Nanobody variants modelled against the methyltransferase RsmD

A phenylalanine on a surface helix, with acidic residues close by, was the most distinctive residue of this site on the 16S rRNA (guanine(966)-N(2))-methyltransferase RsmD from Bacillota. The binder was a nanobody of 123 residues. All structures and binding effects described here were predicted by computation, and none was measured.

Target sequence: MRVIAGTARRLTLKTLDSMDTRPTQDRIKETLFNMLQFDIPDVEFLDLFAGSGGIGIEALSRGARFAVFSDNNKAAAECIRENLRHTRLTERAELIQGDYMMALNRLRNRGHHFGIVFIDPPYGQGLERKALSLLHGMDYVSEDTLFIIEAALRDDFWDAEALGYEIIREKIYKSNKHVFLRQK

Starting nanobody: EVQLVESGGGLVQPGGSLRLSCAASGFTFSRHAMSWVRQAPGKGLEWIGRITYYGKTTYNPSLKSLVTISRDNSKNTLYLQMNSLRAEDTATYYCARLLFVLFVLPVSGLRYWGQGTTVTVSS

Predicted structure:
Amino acid sequence: MRVIAGTARRLTLKTLDSMDTRPTQDRIKETLFNMLQFDIPDVEFLDLFAGSGGIGIEALSRGARFAVFSDNNKAAAECIRENLRHTRLTERAELIQGDYMMALNRLRNRGHHFGIVFIDPPYGQGLERKALSLLHGMDYVSEDTLFIIEAALRDDFWDAEALGYEIIREKIYKSNKHVFLRQK
Amino acid sequence: EVQLVESGGGLVQPGGSLRLSCAASGFTFSRHAMSWVRQAPGKGLEWIGRITYYGKTTYNPSLKSLVTISRDNSKNTLYLQMNSLRAEDTATYYCARLLFVLFVLPVSGLRYWGQGTTVTVSS
């Protein structure tokens, strides 16, 4: 995986899976950030379930003011630290290693206002719904916040309204999609 | 009930300047980011720029040299200064309570926006 644009463009990022040489992941990331091109500058960005940090690092490289990365996996946290060091973005980042519920709770009363929240959990466990439910009403998000979920193609998010969210758009890829939401 | 009322549009000659205003009510203006967008006749919506509640601006790069956004939180008013206007700048100009340009959203996707003010750049 590599940084596509911005101050760290063309730098190669360490990944968690050494056999994962997915040009498709770089293309999906490029498509996403082209859609967000006007929305990234000066934003606070939350990369929940961050993995190697590729999404949050791309946001920082393209001009996000600050990014918080969260992942409970120790190898993911180490990967994020190395990638932030390699891209020279550590000073505009915070890493919270731990369960996503603990991370979301820890962010309260710290003066953040996230403009974009990216959520890419393992499929099929409902973690995206639990995260959206916990996020609703937190002091660091608002009705102005854009929520982006990377989800399985078959997930229609029929329950978004009940969770207090409105689907703005979907972007469909070959094997997955991005669902764009805001609070109602 | 969020209300946004644009004013200051009209006929202006090429090369001229114009200042648009947006009066805001029904919400705590000083706590929200605001945007300007425009729609030329027969065209889609074009995002001009935004300003955060503490005054930081971000502009559409294609329009950056043409426009300046400012706000006066004590008057609940958003401003758009336009300079060196050209015929292609003829459009209806809208203010919106919007942190992000929704370049993937149609005009119907704007939640809090005004009725607009029309600017015509013509000899």

Residues were numbered sequentially along each chain, not by an antibody scheme. In the starting model, the binder's framework residues Trp47 and Pro61 and its CDR3 residue Val101 lay against target Phe38. CDR2 faced target Asp39, Pro41, Asp42 and Arg65, while CDR3 reached the target loop bearing Glu143 and Asp144 and the strands bearing Glu166 and Arg182. Each design was compared with the parent sequence, meaning the best one up to that point.

Design 1. When the binder underwent swaps of tyrosine 54 to glutamine, threonine 58 to serine and phenylalanine 100 to proline, its complex was predicted to form far less readily. Binder Tyr54 had hydrogen-bonded to target Arg65, Thr58 had touched target Pro41, and Phe100 had nestled among target Asp39, Val43, Gly115, Ile116 and Leu146. No reliable pose emerged. Proline removes the aromatic ring and constrains the backbone, a plausible cause, although no swap was isolated.

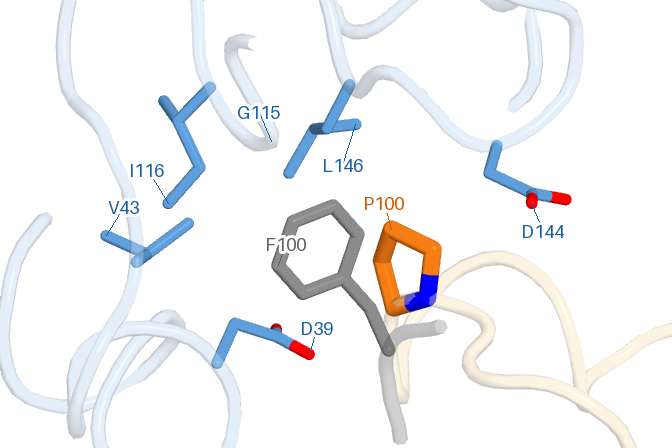
Phenylalanine 100 to proline, with the old side chain gray, the new one orange, and target residues including Val43, Ile116 and Leu146 blue. Dashes in these pictures mark polar contacts in a single prediction; the text follows the consensus of the predictions, so the two can differ.

Design 2. With glycine 109 to aspartate in place, the target was predicted to be engaged worse than by the parent sequence. The backbone of this CDR3 glycine had hydrogen-bonded to target Arg182. Although aspartate might have paired with that arginine, the variant could not be placed with confidence. The loop may have needed glycine's conformational freedom.

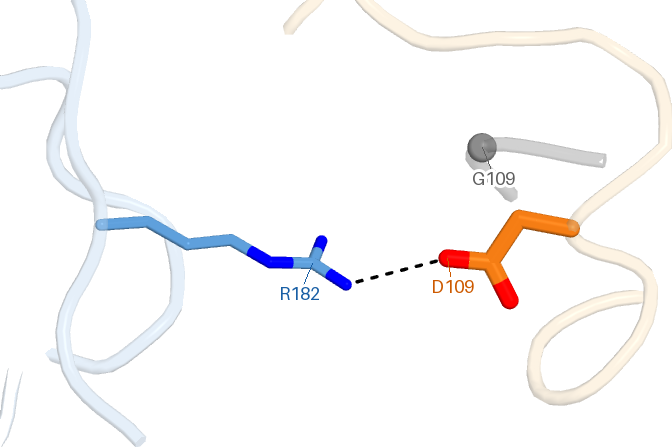
Glycine 109 to aspartate, beside target Arg182.

Design 3. The swap considered was arginine 111 to serine, which greatly worsened predicted binding. In CDR3, Arg111 had formed salt bridges with target Glu143 and Glu166, hydrogen-bonded to the backbone of target Gln183, and rested against target Arg182 despite their like charges. The model found no dependable arrangement for the variant, probably because serine had neither the reach nor the charge to replace these interactions.

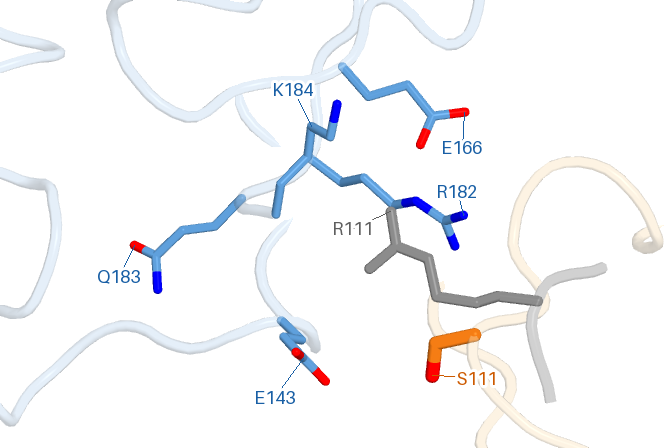
Arginine 111 to serine, with target Glu143, Glu166, Arg182 and Gln183.

Design 4. With phenylalanine 103 to tyrosine in place, the binder appeared in the model to outbind the parent sequence. The CDR3 phenylalanine had touched only target Met35. Tyrosine kept that contact, extended to target Gln37 and Phe38, and made a main-chain hydrogen bond with the Met35 backbone. The added hydroxyl had no evident bonding partner, so a better seating along the helix may explain the gain. Elsewhere, binder Thr52 bonded to target Asp42, Tyr54 switched from target Arg65 to Glu44, Leu105 met target Arg169, and Lys56 lost its salt bridge to target Asp42. This design became the parent sequence.

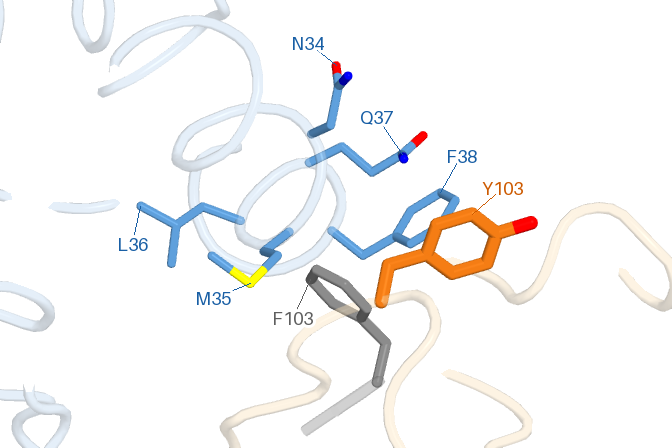
Phenylalanine 103 to tyrosine, with target Met35, Gln37 and Phe38.

Design 5. Tyrosine 103 to phenylalanine was entered together with arginine 111 to leucine, and predicted affinity worsened sharply. The first swap undid the preceding gain. The second put a hydrocarbon where the parent's arginine had paired with target Glu166 and lain against target Arg182 and Lys184. No trustworthy pose remained, and both swaps may have contributed.

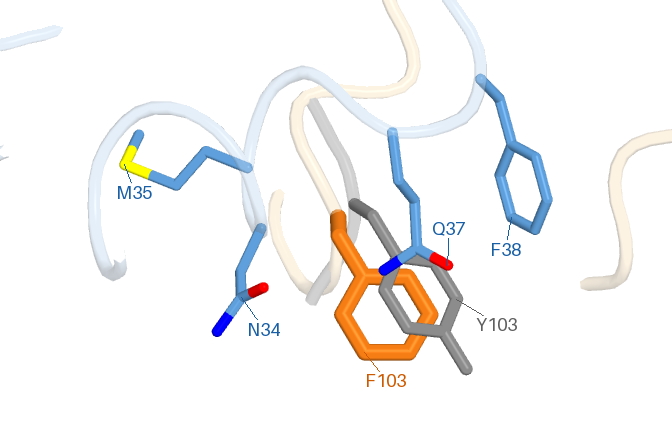
Tyrosine 103 to phenylalanine, near target Asn34, Met35, Gln37 and Phe38.

Design 6. For valine 101 to glycine with arginine 111 to serine, computed affinity was classed as severely compromised. Binder Val101 had leaned on target Phe38 while its backbone bonded to target Asp39. The variant had no well-defined pose. Because serine at position 111 had already been very costly alone, the glycine's share could not be judged.

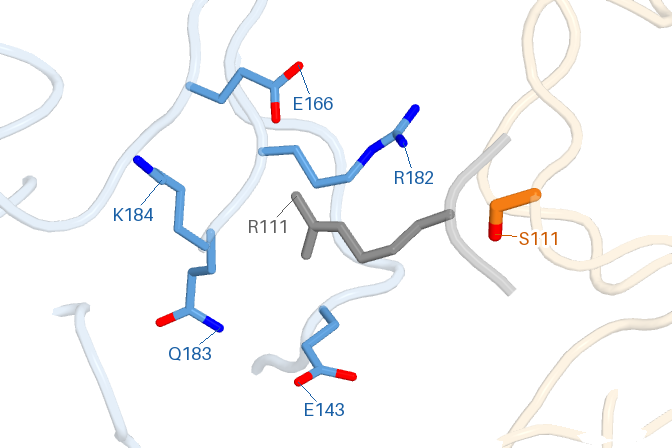
Arginine 111 to serine, with target Glu166, Arg182, Gln183 and Lys184.

Design 7. When the binder underwent arginine 50 to lysine, leucine 105 to valine and arginine 111 to leucine, the complex was expected to form much less readily. Binder Arg50 had bridged to target Asp39 and bonded to the target Phe38 backbone, a double role that suits arginine's broad head group. Binder Leu105 had touched target Met35 and Arg169. The binding mode became uncertain, and the loss of Arg111 might have been enough to cause this.

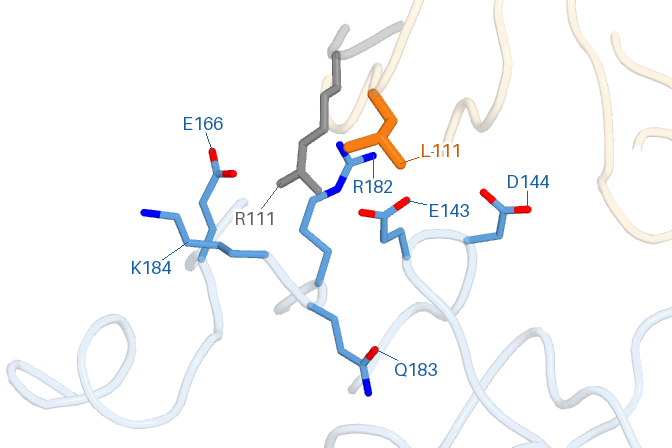
Arginine 111 to leucine, with target Glu143, Glu166 and Arg182.

Design 8. With tyrosine 112 to serine in place, modelled engagement of the target was far poorer than with the parent sequence. At the end of CDR3, Tyr112 had both lain against target Glu143 and hydrogen-bonded to it. Serine kept a hydroxyl but was presumably too short to deliver it, and no convincing complex was obtained.

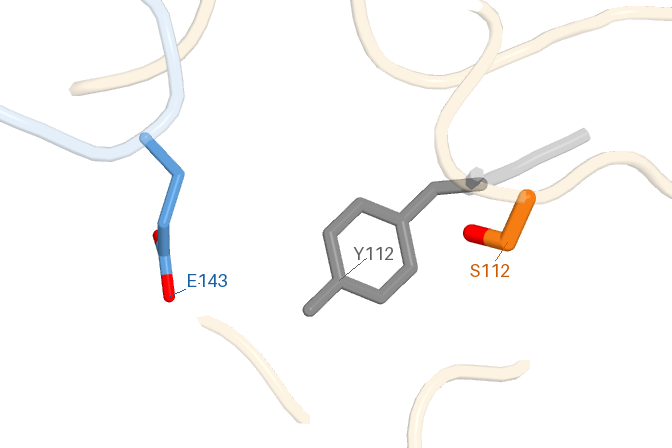
Tyrosine 112 to serine, beside target Glu143.

Design 9. The swap considered was arginine 111 to histidine, which worsened predicted binding. Histidine touched and hydrogen-bonded to target Arg182, but gave up the salt bridge to target Glu166 and the contacts with target Gln183 and Lys184. CDR2 returned largely to its starting contacts, and binder Leu105 left target Arg169. The penalty was milder than serine's, perhaps because the ring preserved some of arginine's packing.

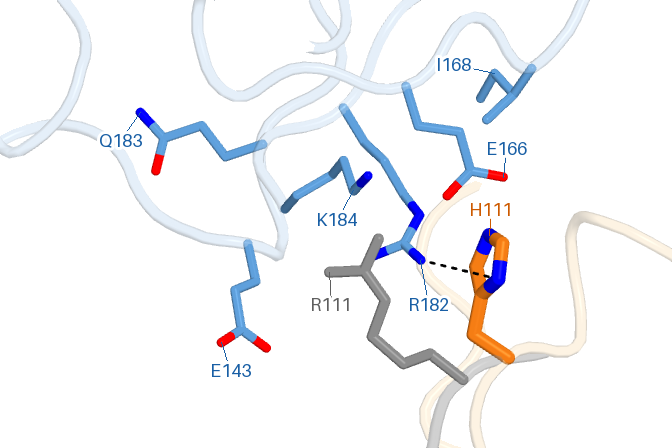
Arginine 111 to histidine, with target Glu166, Arg182 and Lys184.

Design 10. With arginine 111 to asparagine in place, the modelled binder appeared to underperform the parent sequence by a wide margin. Its position on the target was unresolved. Asparagine is polar but short and neutral, which suggested that hydrogen-bonding capacity alone could not replace a long cation near target Glu166.

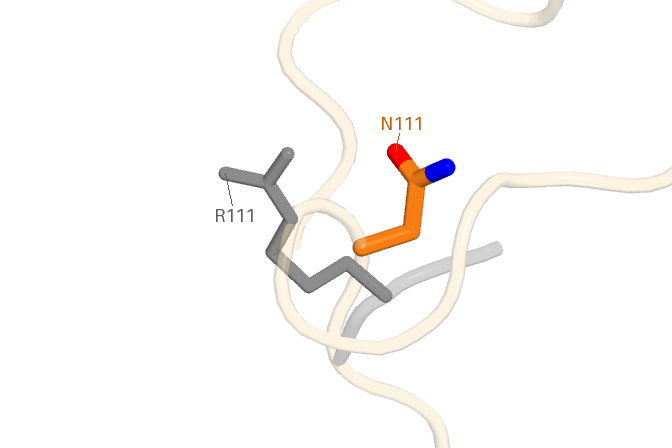
Arginine 111 to asparagine, with the old binder laid onto the new pose and no target residue close enough to be drawn.

Design 11. Leucine 105 to phenylalanine was entered, and predicted affinity improved. The CDR3 leucine had touched target Met35 and Arg169, whereas phenylalanine settled against target Phe38. Contact between the aromatic rings may have outweighed what was given up. The swap joined Tyr103 in the parent sequence.

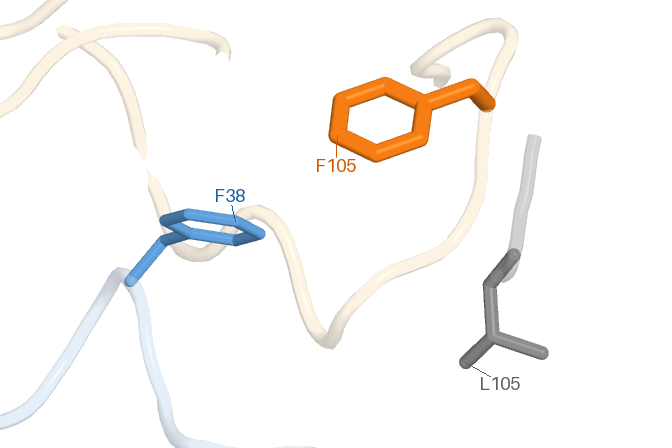
Leucine 105 to phenylalanine beside target Phe38, with the old binder laid onto the new pose.

Design 12. For lysine 56 to threonine, leucine 98 to alanine and serine 108 to leucine, computed affinity was classed as greatly improved. Binder Thr56 hydrogen-bonded to target Asp42, which the parent's lysine had merely touched. Positions 98 and 108 had made no lasting target contact, but Ala98 now met target Asp144 and Leu108 lay against target Arg169. A smaller residue may have let CDR3 sit closer, and leucine suits the hydrocarbon stem of arginine, but the credit could not be divided. Binder Phe105 shifted from target Phe38 to Arg169, Tyr103 left target Gln37, and Arg50 lost its bond to the target backbone. All three swaps were carried forward.

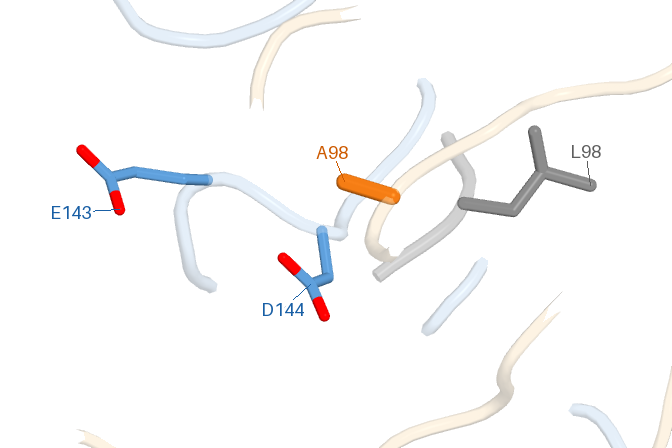
Leucine 98 to alanine, with target Glu143 and Asp144.

Design 13. When the binder underwent tyrosine 54 to arginine and threonine 58 to serine, the complex was predicted to form more readily. Arg54 kept the tyrosine's packing against target Asp42 and Arg65 and added a salt bridge to Asp42, which may have offset the like charge of Arg65. Ser58 retained target Phe38 but released Pro41, which binder Thr52 took up. Binder Tyr53 gained packing and a hydrogen bond to the backbone at target Asp42, while Phe105 left target Arg169. Both swaps entered the parent sequence, their separate effects unknown.

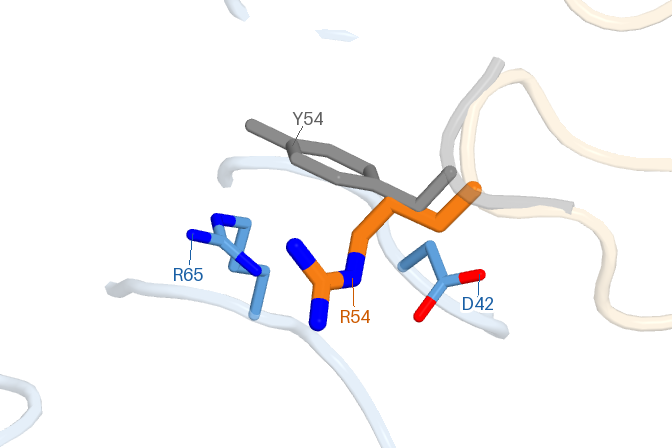
Tyrosine 54 to arginine, with target Asp42 and Arg65.

Design 14. With alanine 98 to lysine and tyrosine 112 to valine in place, the target was predicted to be engaged far worse than by the parent sequence. Lys98 still touched target Asp144 but formed no salt bridge. Val112 only grazed target Glu143 and lost the hydrogen bond. Design 8 made the missing tyrosine a likely cause, without clearing the lysine.

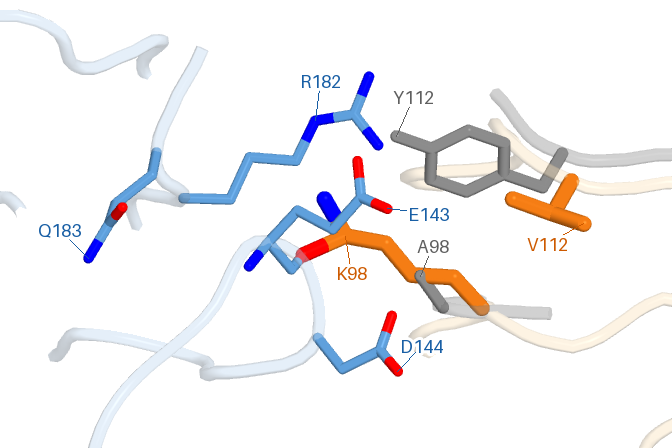
Alanine 98 to lysine and tyrosine 112 to valine, with target Glu143 and Asp144.

Design 15. The swaps considered were histidine 32 to lysine, threonine 52 to lysine and arginine 54 to histidine, which together greatly worsened predicted binding. In CDR1, Lys32 turned a hydrogen bond with target Asp144 into a salt bridge. Lys52 bonded to the target backbone at Asp39 and Pro41, and His54 to target Arg65. However, binder positions 52, 53, 54 and 56 all lost their polar links to target Asp42. The new bonds apparently could not repay the loss of that network.

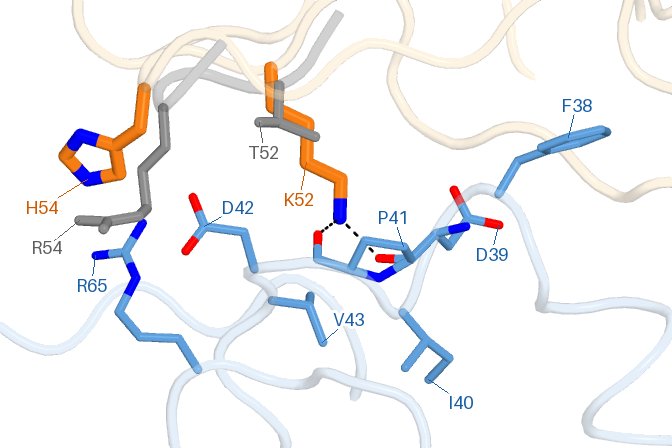
Threonine 52 to lysine and arginine 54 to histidine, with target Asp39, Pro41, Asp42 and Arg65.

Design 16. With leucine 102 to tryptophan in place, the binder appeared in the model to fall far short of the parent sequence. In CDR3, Leu102 had fitted against target Ile168, Arg169 and Phe180, with its backbone bonded to target Asp39. Tryptophan reached target Met35 but lost Ile168 and the Asp39 bond. The salt bridge of binder Arg54 and the main-chain bond of binder Tyr103 also disappeared, suggesting that the bulky ring had displaced the binder.

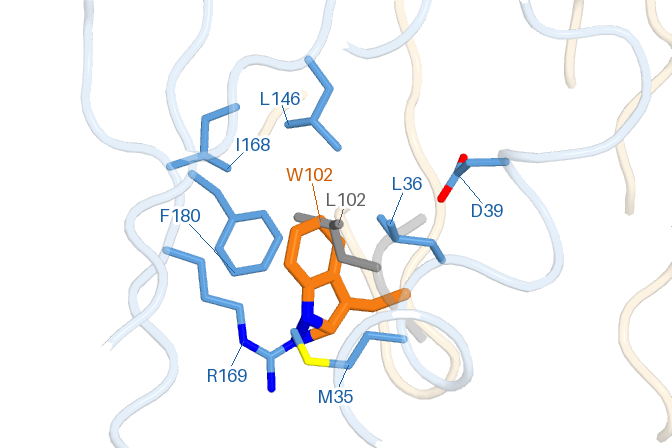
Leucine 102 to tryptophan, with target Met35, Asp39, Ile168, Arg169 and Phe180.

Design 17. Arginine 54 to lysine was entered with phenylalanine 100 to leucine, and predicted affinity fell steeply. Lys54 touched target Asp42 without a salt bridge, despite keeping the charge. In this parent, Phe100 had spanned target Asp144, Thr145, Leu146, Ile168 and Arg182, of which leucine reached only Leu146. Binder Leu102 also lost target Ile168. Either seemingly conservative swap could have been responsible.

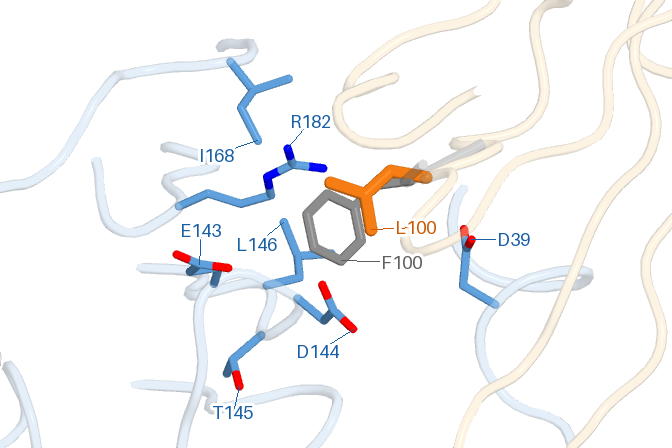
Phenylalanine 100 to leucine, with target Asp144, Thr145, Leu146, Ile168 and Arg182.

Design 18. For tyrosine 53 to lysine, alanine 98 to serine and valine 101 to glycine, computed affinity was classed as heavily compromised. Lys53 left target Asp42 and only brushed target Glu44 and His113, while Ser98 scarcely reached target Asp144. Gly101 kept the backbone bond to target Asp39 but had no side chain for target Phe38. Binder Thr56 also lost its hydrogen bond to target Asp42. The decline may have reflected these losses together.

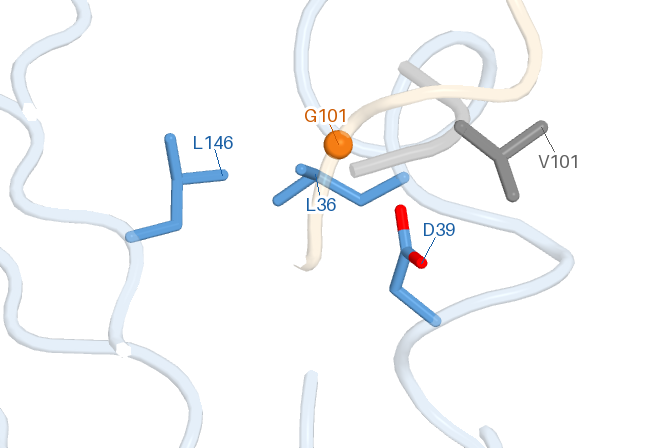
Valine 101 to glycine near target Leu36, Asp39 and Leu146, with the old binder laid onto the new pose.

Design 13 ranked highest overall, with a confidently modelled interface and far better predicted binding than the starting nanobody. It differed from the start by carrying Arg54, Thr56, Ser58, Ala98, Tyr103, Phe105 and Leu108.

Final sequence: EVQLVESGGGLVQPGGSLRLSCAASGFTFSRHAMSWVRQAPGKGLEWIGRITYRGTTSYNPSLKSLVTISRDNSKNTLYLQMNSLRAEDTATYYCARALFVLYVFPVLGLRYWGQGTTVTVSS

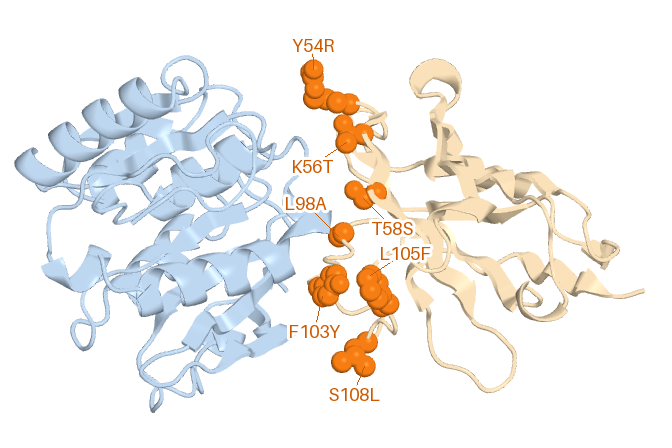
The whole final complex, with the target pale blue, the binder pale orange, and side chains that differ from the start as orange spheres.

The predictions favored a binder that covered the target's hydrophobic surface and met the surrounding acids with well-placed polar groups. Target Phe38 was enclosed by binder Trp47, Ser58, Pro61, Val101, Tyr103 and Phe105, with single swaps supporting tyrosine at 103 and phenylalanine at 105. Against the target strands, the preferred binder had an aromatic ring at 100 and leucines at 102 and 108. Near target Glu143, Asp144 and Glu166, single swaps supported binder Arg111 and Tyr112, accompanied by Arg97 and a small Ala98. In CDR2, Arg50 paired with target Asp39, while Thr52, Tyr53, Arg54 and Thr56 converged on target Asp42.

The predictions disfavored shorter or neutral residues at binder position 111, serine at 112, aspartate at 109 and tryptophan at 102. On the less direct evidence of combined swaps, they also disfavored shrinking binder Phe100 or Val101 and disturbing the CDR2 network around target Asp42.